The target is a putative restriction endonuclease domain-containing protein from Pseudomonadota.

Target sequence: MVAVFPQKHLTDIAEWRRMGEAGIFPPDSRMELIEGEILHMAPIGFNHAGHVARLIHALAPLIQARAIINAQNPIQLNELSEPEPDFLLLRPEPNFYTTRHPSAADVLLLVEVSDSTLRFDRTQKLRLYANHNIPEYWIVNLIDNCLEVCRQPQDGDYLQKIVLGKSDSLNLVALPEVRIEVAAIL

Starting binder sequence: GAEEIKKEIDELLELVKNAKKTEMSEFLEKFIEKLKKDFEKAYKNGESLDDIAEKLKLLGILYVIFVAQ

Predicted structure:
Amino acid sequence: MVAVFPQKHLTDIAEWRRMGEAGIFPPDSRMELIEGEILHMAPIGFNHAGHVARLIHALAPLIQARAIINAQNPIQLNELSEPEPDFLLLRPEPNFYTTRHPSAADVLLLVEVSDSTLRFDRTQKLRLYANHNIPEYWIVNLIDNCLEVCRQPQDGDYLQKIVLGKSDSLNLVALPEVRIEVAAIL
Amino acid sequence: GAEEIKKEIDELLELVKNAKKTEMSEFLEKFIEKLKKDFEKAYKNGESLDDIAEKLKLLGILYVIFVAQ
């Protein structure tokens, strides 16, 4: 007789919504749904929060009406995954996504600001975003003080990975006229 | 039924009370105690127990994910 392994409970989006509506998560907790698993994220420290603010201040004047900035808000990737990226550039939408969460097809740029989560952002989250064809994924690496840029998603990975420092600049894939000085966001 | 719901609330509360103390386990304990009071009020008033049963199911899932380790 073959041993039966226990089955992990997977939470889908409908159940996740019911949990949120029921108010059963601690106040101010940071919870993300990733591949059916509910993850309790570490609290955000000053350096992390300040870098999210820096991203907003640096990019907003460059982006203007070309995209919608969305920070620390959910994106629905599928029926099992709804992470909360630190920073998003989204396709313009007249209602500013007030009737639904953005989907992967809406994303022009996704950014994670990483300190204690660097391994997770480089592995599990990178695979998640690549598998959903997020076109450009950045890790603002607070440990090494660099920008990791991932482009060309394919087969659960990114074909192009570049590490940039404060003396570098880059243009966005989806908005090639937008040029960003890396020093402005590190 | 109501008797099954009451039994399940009491069992879950006992499991959480006997678990290792963490911020999550203490939060769940308080929430389940509140759910028990809500159950008693709804039962006394002849109100539907559907919302209580749903919350109980969801709390059981959270117990398994974060407390039962």

Every structure and every effect on binding described here comes from computation, not from measurement.

The first candidate puts Ile61His into helix 3 of the starting binder, our initial reference, and is predicted to bind worse. Ile61 rests against target His9 and Met19, whereas the mutant cannot be placed reliably on the target. A polar ring probably suits this spot less well than an aliphatic side chain does.

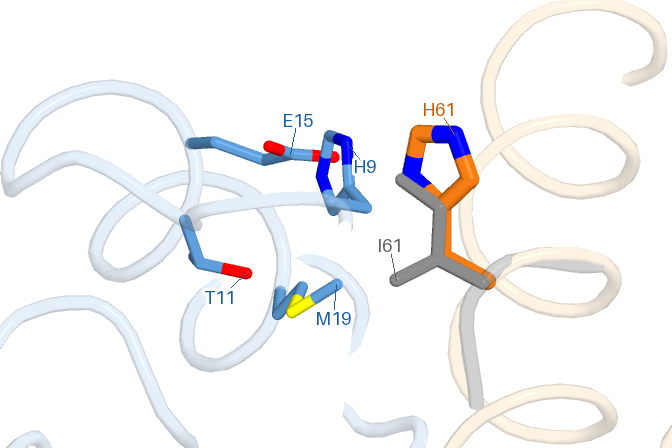
Ile61His beside target His9 and Met19, with the old side chain in gray, the new one in orange and target residues in blue. Each close-up shows one of several predicted models, with close polar atoms joined by dashes; the description keeps to bonds found in a majority of the models.

Combining Leu58Ala, Ile61His and Phe66Ile, all in helix 3, greatly reduces predicted binding. In the reference, Leu58 touches target Arg18 and Met19, while Phe66 meets target Met31, Ile38 and His40. Shrinking both plausibly removes useful nonpolar surface, but the modelled complex is uncertain and their effects cannot be separated.

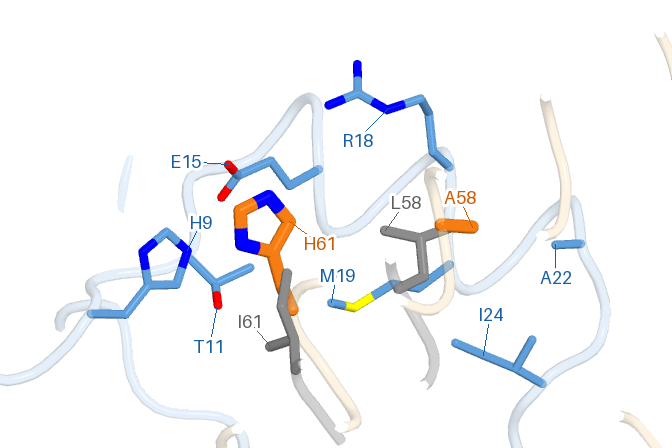
Leu58Ala and Ile61His near target His9, Arg18 and Met19.

With Phe27Val alone, in helix 2, predicted affinity is much lower. Phe27 lies along the target loop from Ile24 to Pro27. No dependable binding mode emerges with valine, which suggests that a short, branched side chain cannot replace a flat ring here.

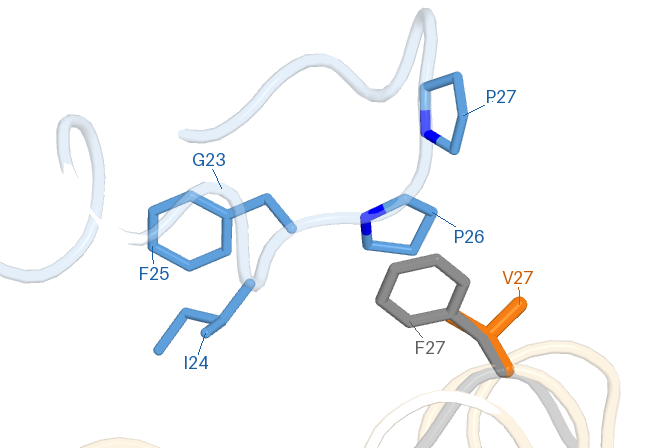
Phe27Val, overlaid on the reference pose, by target residues Gly23 to Pro27.

The next candidate carries Phe27Arg, Phe31Asn and Lys41Glu in helix 2, and is predicted to bind far more weakly. Phe31 normally covers target Gly23 and Ile24, next to the patch under binder Phe27, while Lys41 has no lasting target contact. Losing both rings is the likely cause, though the mutant's placement is too uncertain to confirm it.

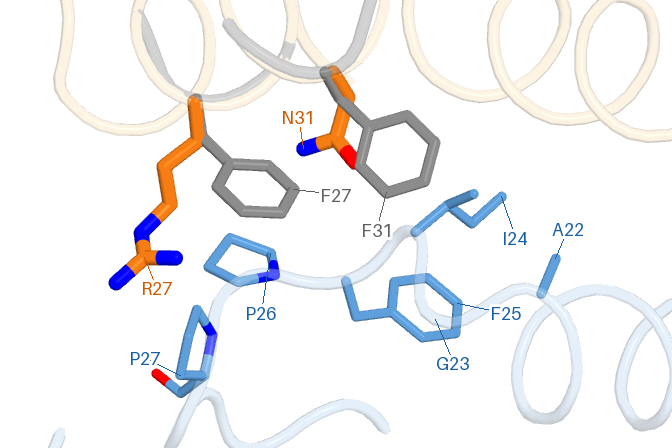
Phe27Arg and Phe31Asn, overlaid on the reference pose, along target Ala22 to Pro27.

Phe27Ile, Leu58Val and Ile61Arg together also leave predicted binding sharply reduced. There is no trustworthy complex to inspect. The mutations remove the ring from the target loop, shorten the side chain facing target Arg18 and Met19, and put a charge in place of a nonpolar contact, any of which could contribute.

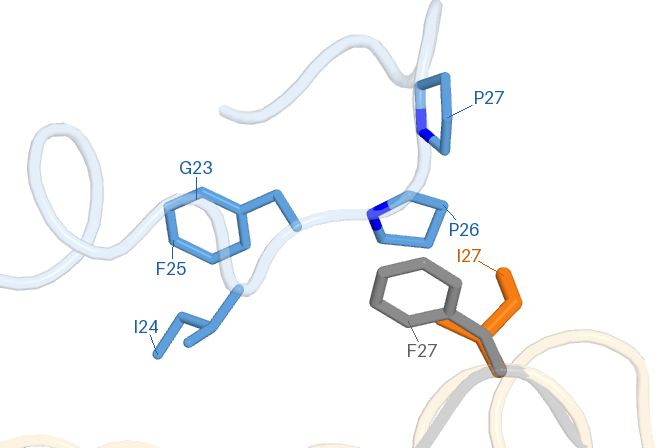
Phe27Ile, overlaid on the reference pose, with target Gly23 to Pro27.

When Phe27Ile and Leu58Val come with Leu59Gly instead, the candidate is predicted to bind much worse. Its position on the target is again unresolved. Glycine deletes the side chain that reaches target Ile24 and may also loosen helix 3, although its share of the loss is unknown. The starting binder remains the reference.

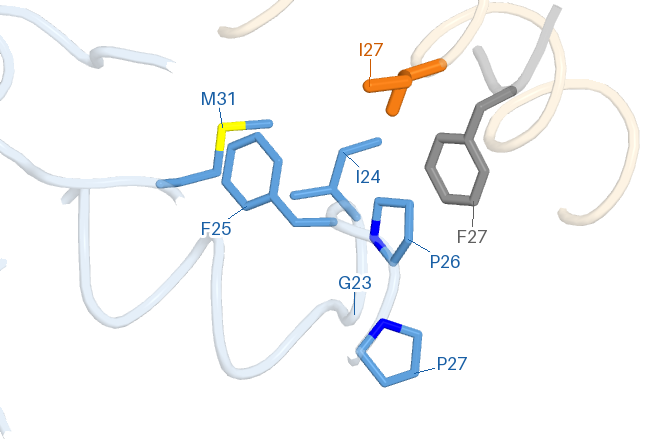
Phe27Ile with target Gly23 to Pro27 and Met31.

Leu58Phe, in helix 3, improves predicted binding. The ring keeps leucine's contacts with target Arg18 and Met19 and extends to Glu15 and Ala22 on the same helix. Binder Lys57 gains a salt bridge to target Glu15, while binder Ile61 loses touch with target Met19. Broader coverage of the target helix seems to outweigh that loss, and this candidate becomes the reference.

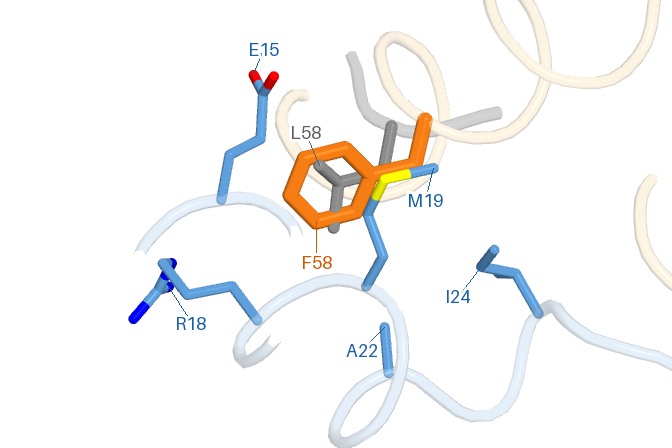
Leu58Phe facing target Glu15, Arg18, Met19 and Ala22.

Adding Leu59Val at the neighbouring position gives higher predicted affinity. Valine contacts target Ile24 just as leucine does, but now binder Leu28, in helix 2, reaches that residue too. The smaller side chain may let the two helices settle more closely around it. Leu59Val joins Leu58Phe in the reference.

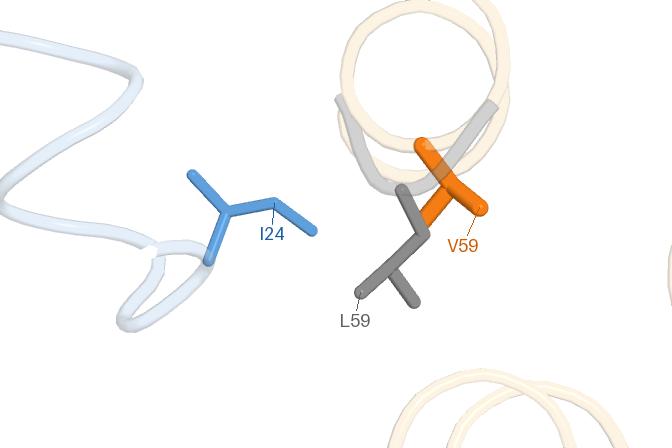
Leu59Val next to target Ile24.

Glu8Arg, in helix 1, leaves predicted binding essentially unchanged. Neither side chain engages the target consistently, which probably explains why even a charge reversal matters so little. The mutation is not kept.

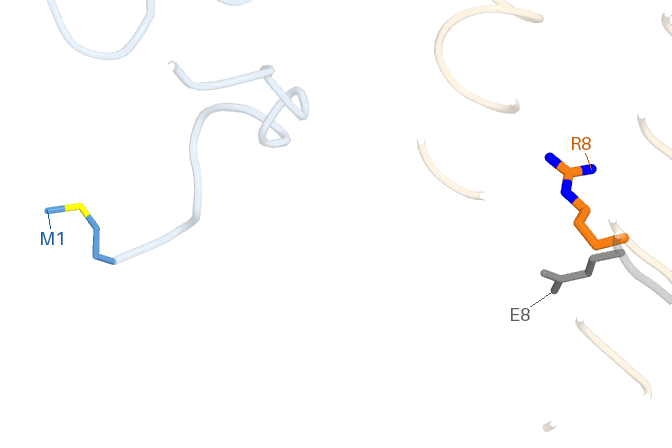
Glu8Arg, shown with target Met1.

Glu8Thr is likewise predicted to bind about as well as the reference. Threonine finds no stable partner on the target either, consistent with a position outside the interface, and Glu8 stays.

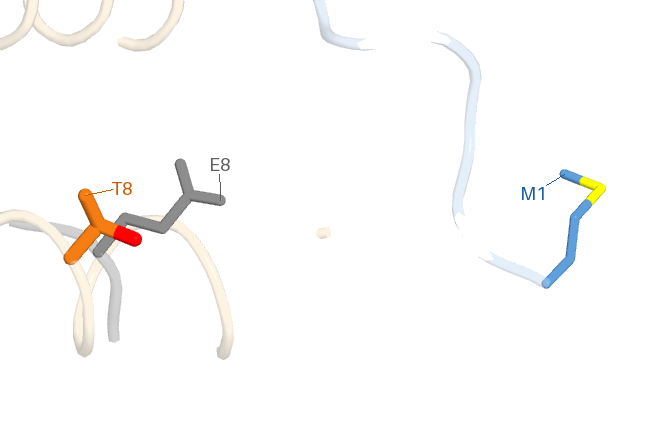
Glu8Thr, shown with target Met1.

Phe58Leu restores the original residue while keeping Val59, and predicted affinity is much lower. Leucine still meets target Arg18 and Met19 but not Glu15 or Ala22. Binder Ile61 regains target Met19, yet binder Leu62 loses it, and binder Leu28 and Val59 both part from target Ile24. The benefit of Val59 may therefore depend on the larger ring beside it, which is retained.

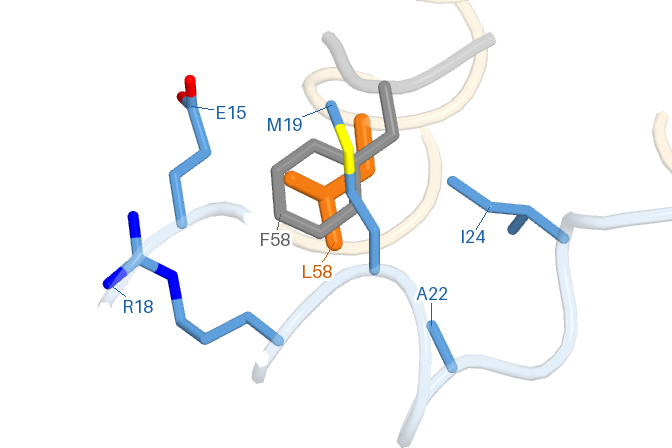
Phe58Leu opposite target Glu15, Arg18, Met19 and Ala22.

A candidate with Ile61Asn is predicted to bind more weakly. Where isoleucine sits against target His9, asparagine only grazes His9 and Glu15. Binder Phe58 picks up target Ile24, but binder Leu28 loses it, and the salt bridge from binder Lys57 to target Glu15 disappears. As with histidine earlier, a polar residue appears to be a poor substitute, so Ile61 stays.

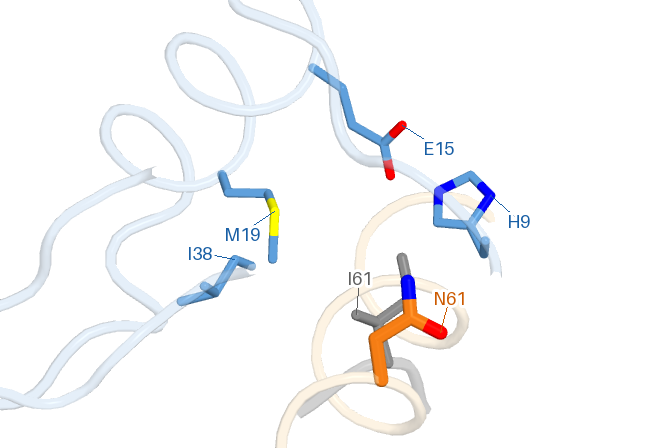
Ile61Asn among target His9, Glu15, Met19 and Ile38.

Predicted binding is reduced when Leu28Val and Phe31Trp in helix 2 are joined by Leu62Phe in helix 3. Val28 falls short of target Ile24. Trp31 keeps the old ring's contacts, adds target Ala22 and hydrogen bonds to the backbone of target Gly23. Phe62 holds on to target Ile24 and Phe25 but trades Met19 for Pro26. The lost contacts may outweigh the new ones, though no single mutation can be blamed, and all three are dropped.

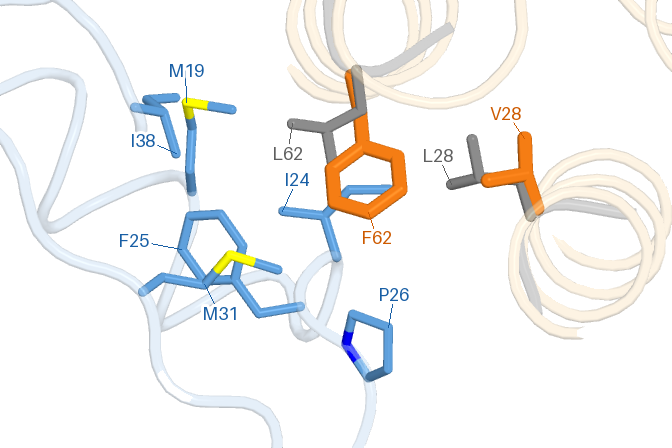
Leu62Phe and Leu28Val around target Met19, Ile24, Phe25 and Pro26.

Phe31Pro makes predicted affinity far lower. Proline loses the ring's hold on target Gly23 and Ile24, and binder Leu28 also leaves Ile24, although binder Phe58 gains it. Because proline lacks a backbone amide hydrogen, it may distort helix 2 as well.

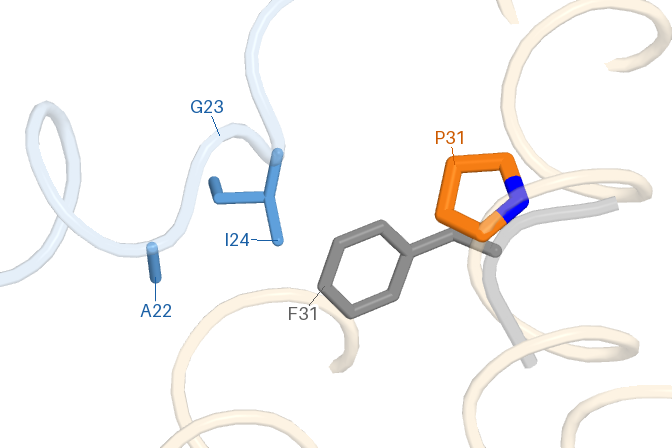
Phe31Pro beside target Ala22, Gly23 and Ile24.

With Phe31Ile, the binder is again predicted to bind much worse. Isoleucine touches target Pro26 in place of Gly23 and Ile24, and binder Lys55 takes up contact with target Ile24 as binder Leu28 loses it. This hints at a shifted fit, and suggests that hydrophobicity alone is not enough here. The reference keeps Phe31.

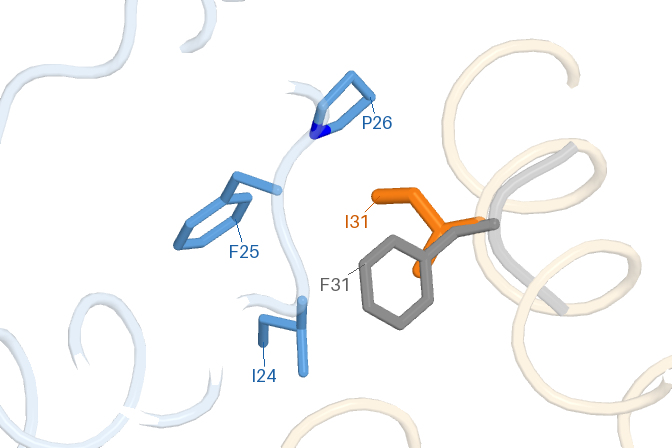
Phe31Ile by target Ile24, Phe25 and Pro26, with the reference binder overlaid on the new pose.

Leu12Ile in helix 1, with Glu54Asp and Tyr63Phe in helix 3, leaves predicted binding about the same. Position 12 has no steady target partner either way. The shorter Asp54 gives up the salt bridge to target Arg18, Phe63 loses tyrosine's contact with target Phe5, and binder Val59 slips off target Ile24. The contacts do not explain why these losses cost so little. None of the mutations is carried forward.

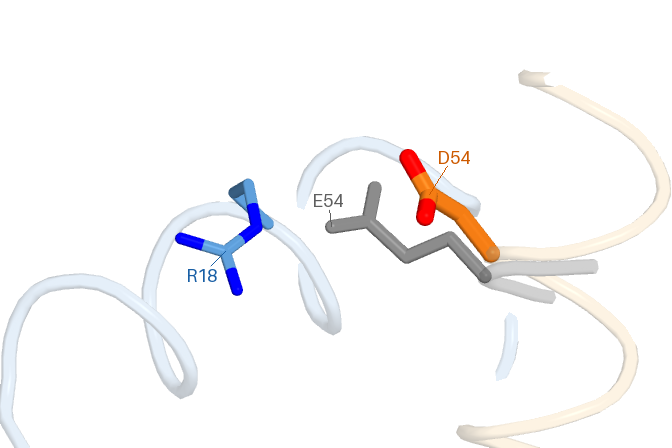
Glu54Asp near target Arg18.

A candidate combining Asn18Lys, Phe27His and Val64Asn, one in each helix, is predicted to bind more tightly. His27 still lies against target Phe25 and Pro26, and it forms hydrogen bonds to the backbone of target Gly23, Ile24 and Phe25. Binder position 18 makes no regular contact before or after, Asn64 loses valine's contact with target Phe5, and binder Ile61 regains target Met19. Histidine is a plausible source of the gain, since it offers the loop a flat ring with polar nitrogens, but it is not tested alone. All three mutations enter the reference.

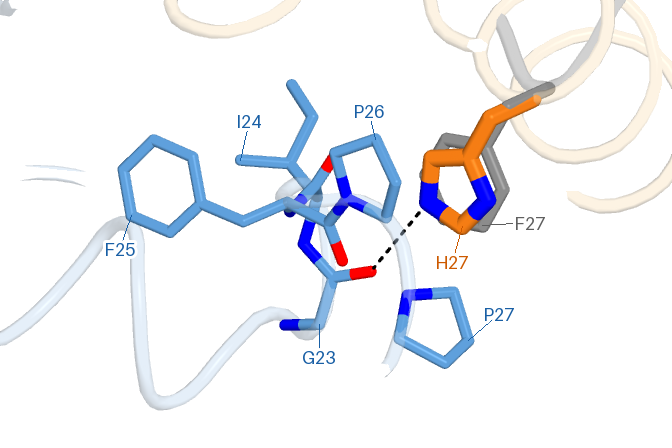
Phe27His along target Gly23, Ile24, Phe25, Pro26 and Pro27.

Glu23Gln, in helix 2, makes no appreciable difference to predicted affinity. Glutamate only brushes target Pro26 and Pro27, and glutamine settles against Pro26. This peripheral contact apparently adds little, and the reference stands.

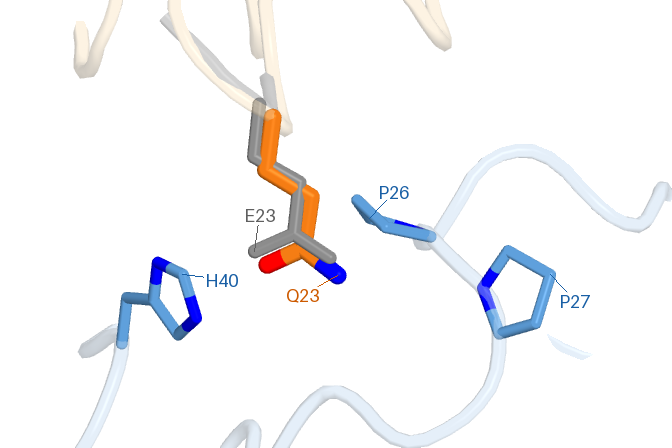
Glu23Gln near target Pro26, Pro27 and His40.

The best design overall carries Asn18Lys, Phe27His, Leu58Phe, Leu59Val and Val64Asn. It is predicted to bind far better than the starting binder, and its interface is modelled with confidence.

Final binder sequence: GAEEIKKEIDELLELVKKAKKTEMSEHLEKFIEKLKKDFEKAYKNGESLDDIAEKLKFVGILYNIFVAQ

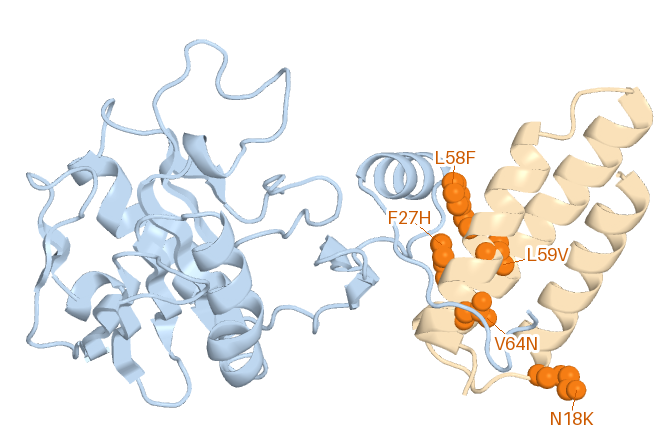
The final complex, with the target in pale blue, the binder in pale orange and the side chains that differ from the start as orange spheres.

Against this target, the predictions favor a largely nonpolar surface that covers the target helix from Glu15 to Ala22 and the following loop, especially Ile24. On the binder, they favor phenylalanine over leucine at 58 to span that helix, phenylalanine at 31 over target Gly23 and Ile24, and a flat ring at 27, where histidine can also hydrogen bond to the loop backbone. With Phe58 present, the compact Val59 is preferred, joining binder Leu28 and Leu62 around target Ile24, and isoleucine suits position 61.

The best model also keeps binder Ile65 and Phe66 on the target's strands around Ile38, and salt bridges from binder Glu54 and Lys57 to target Arg18 and Glu15, respectively. None of these residues is tested alone, and the Glu54 bridge appears dispensable. The mutations tried at binder positions 8 and 23 matter little. The predictions argue against replacing the rings at 27, 31 or 58 with aliphatic side chains, placing proline at 31, or making position 61 polar.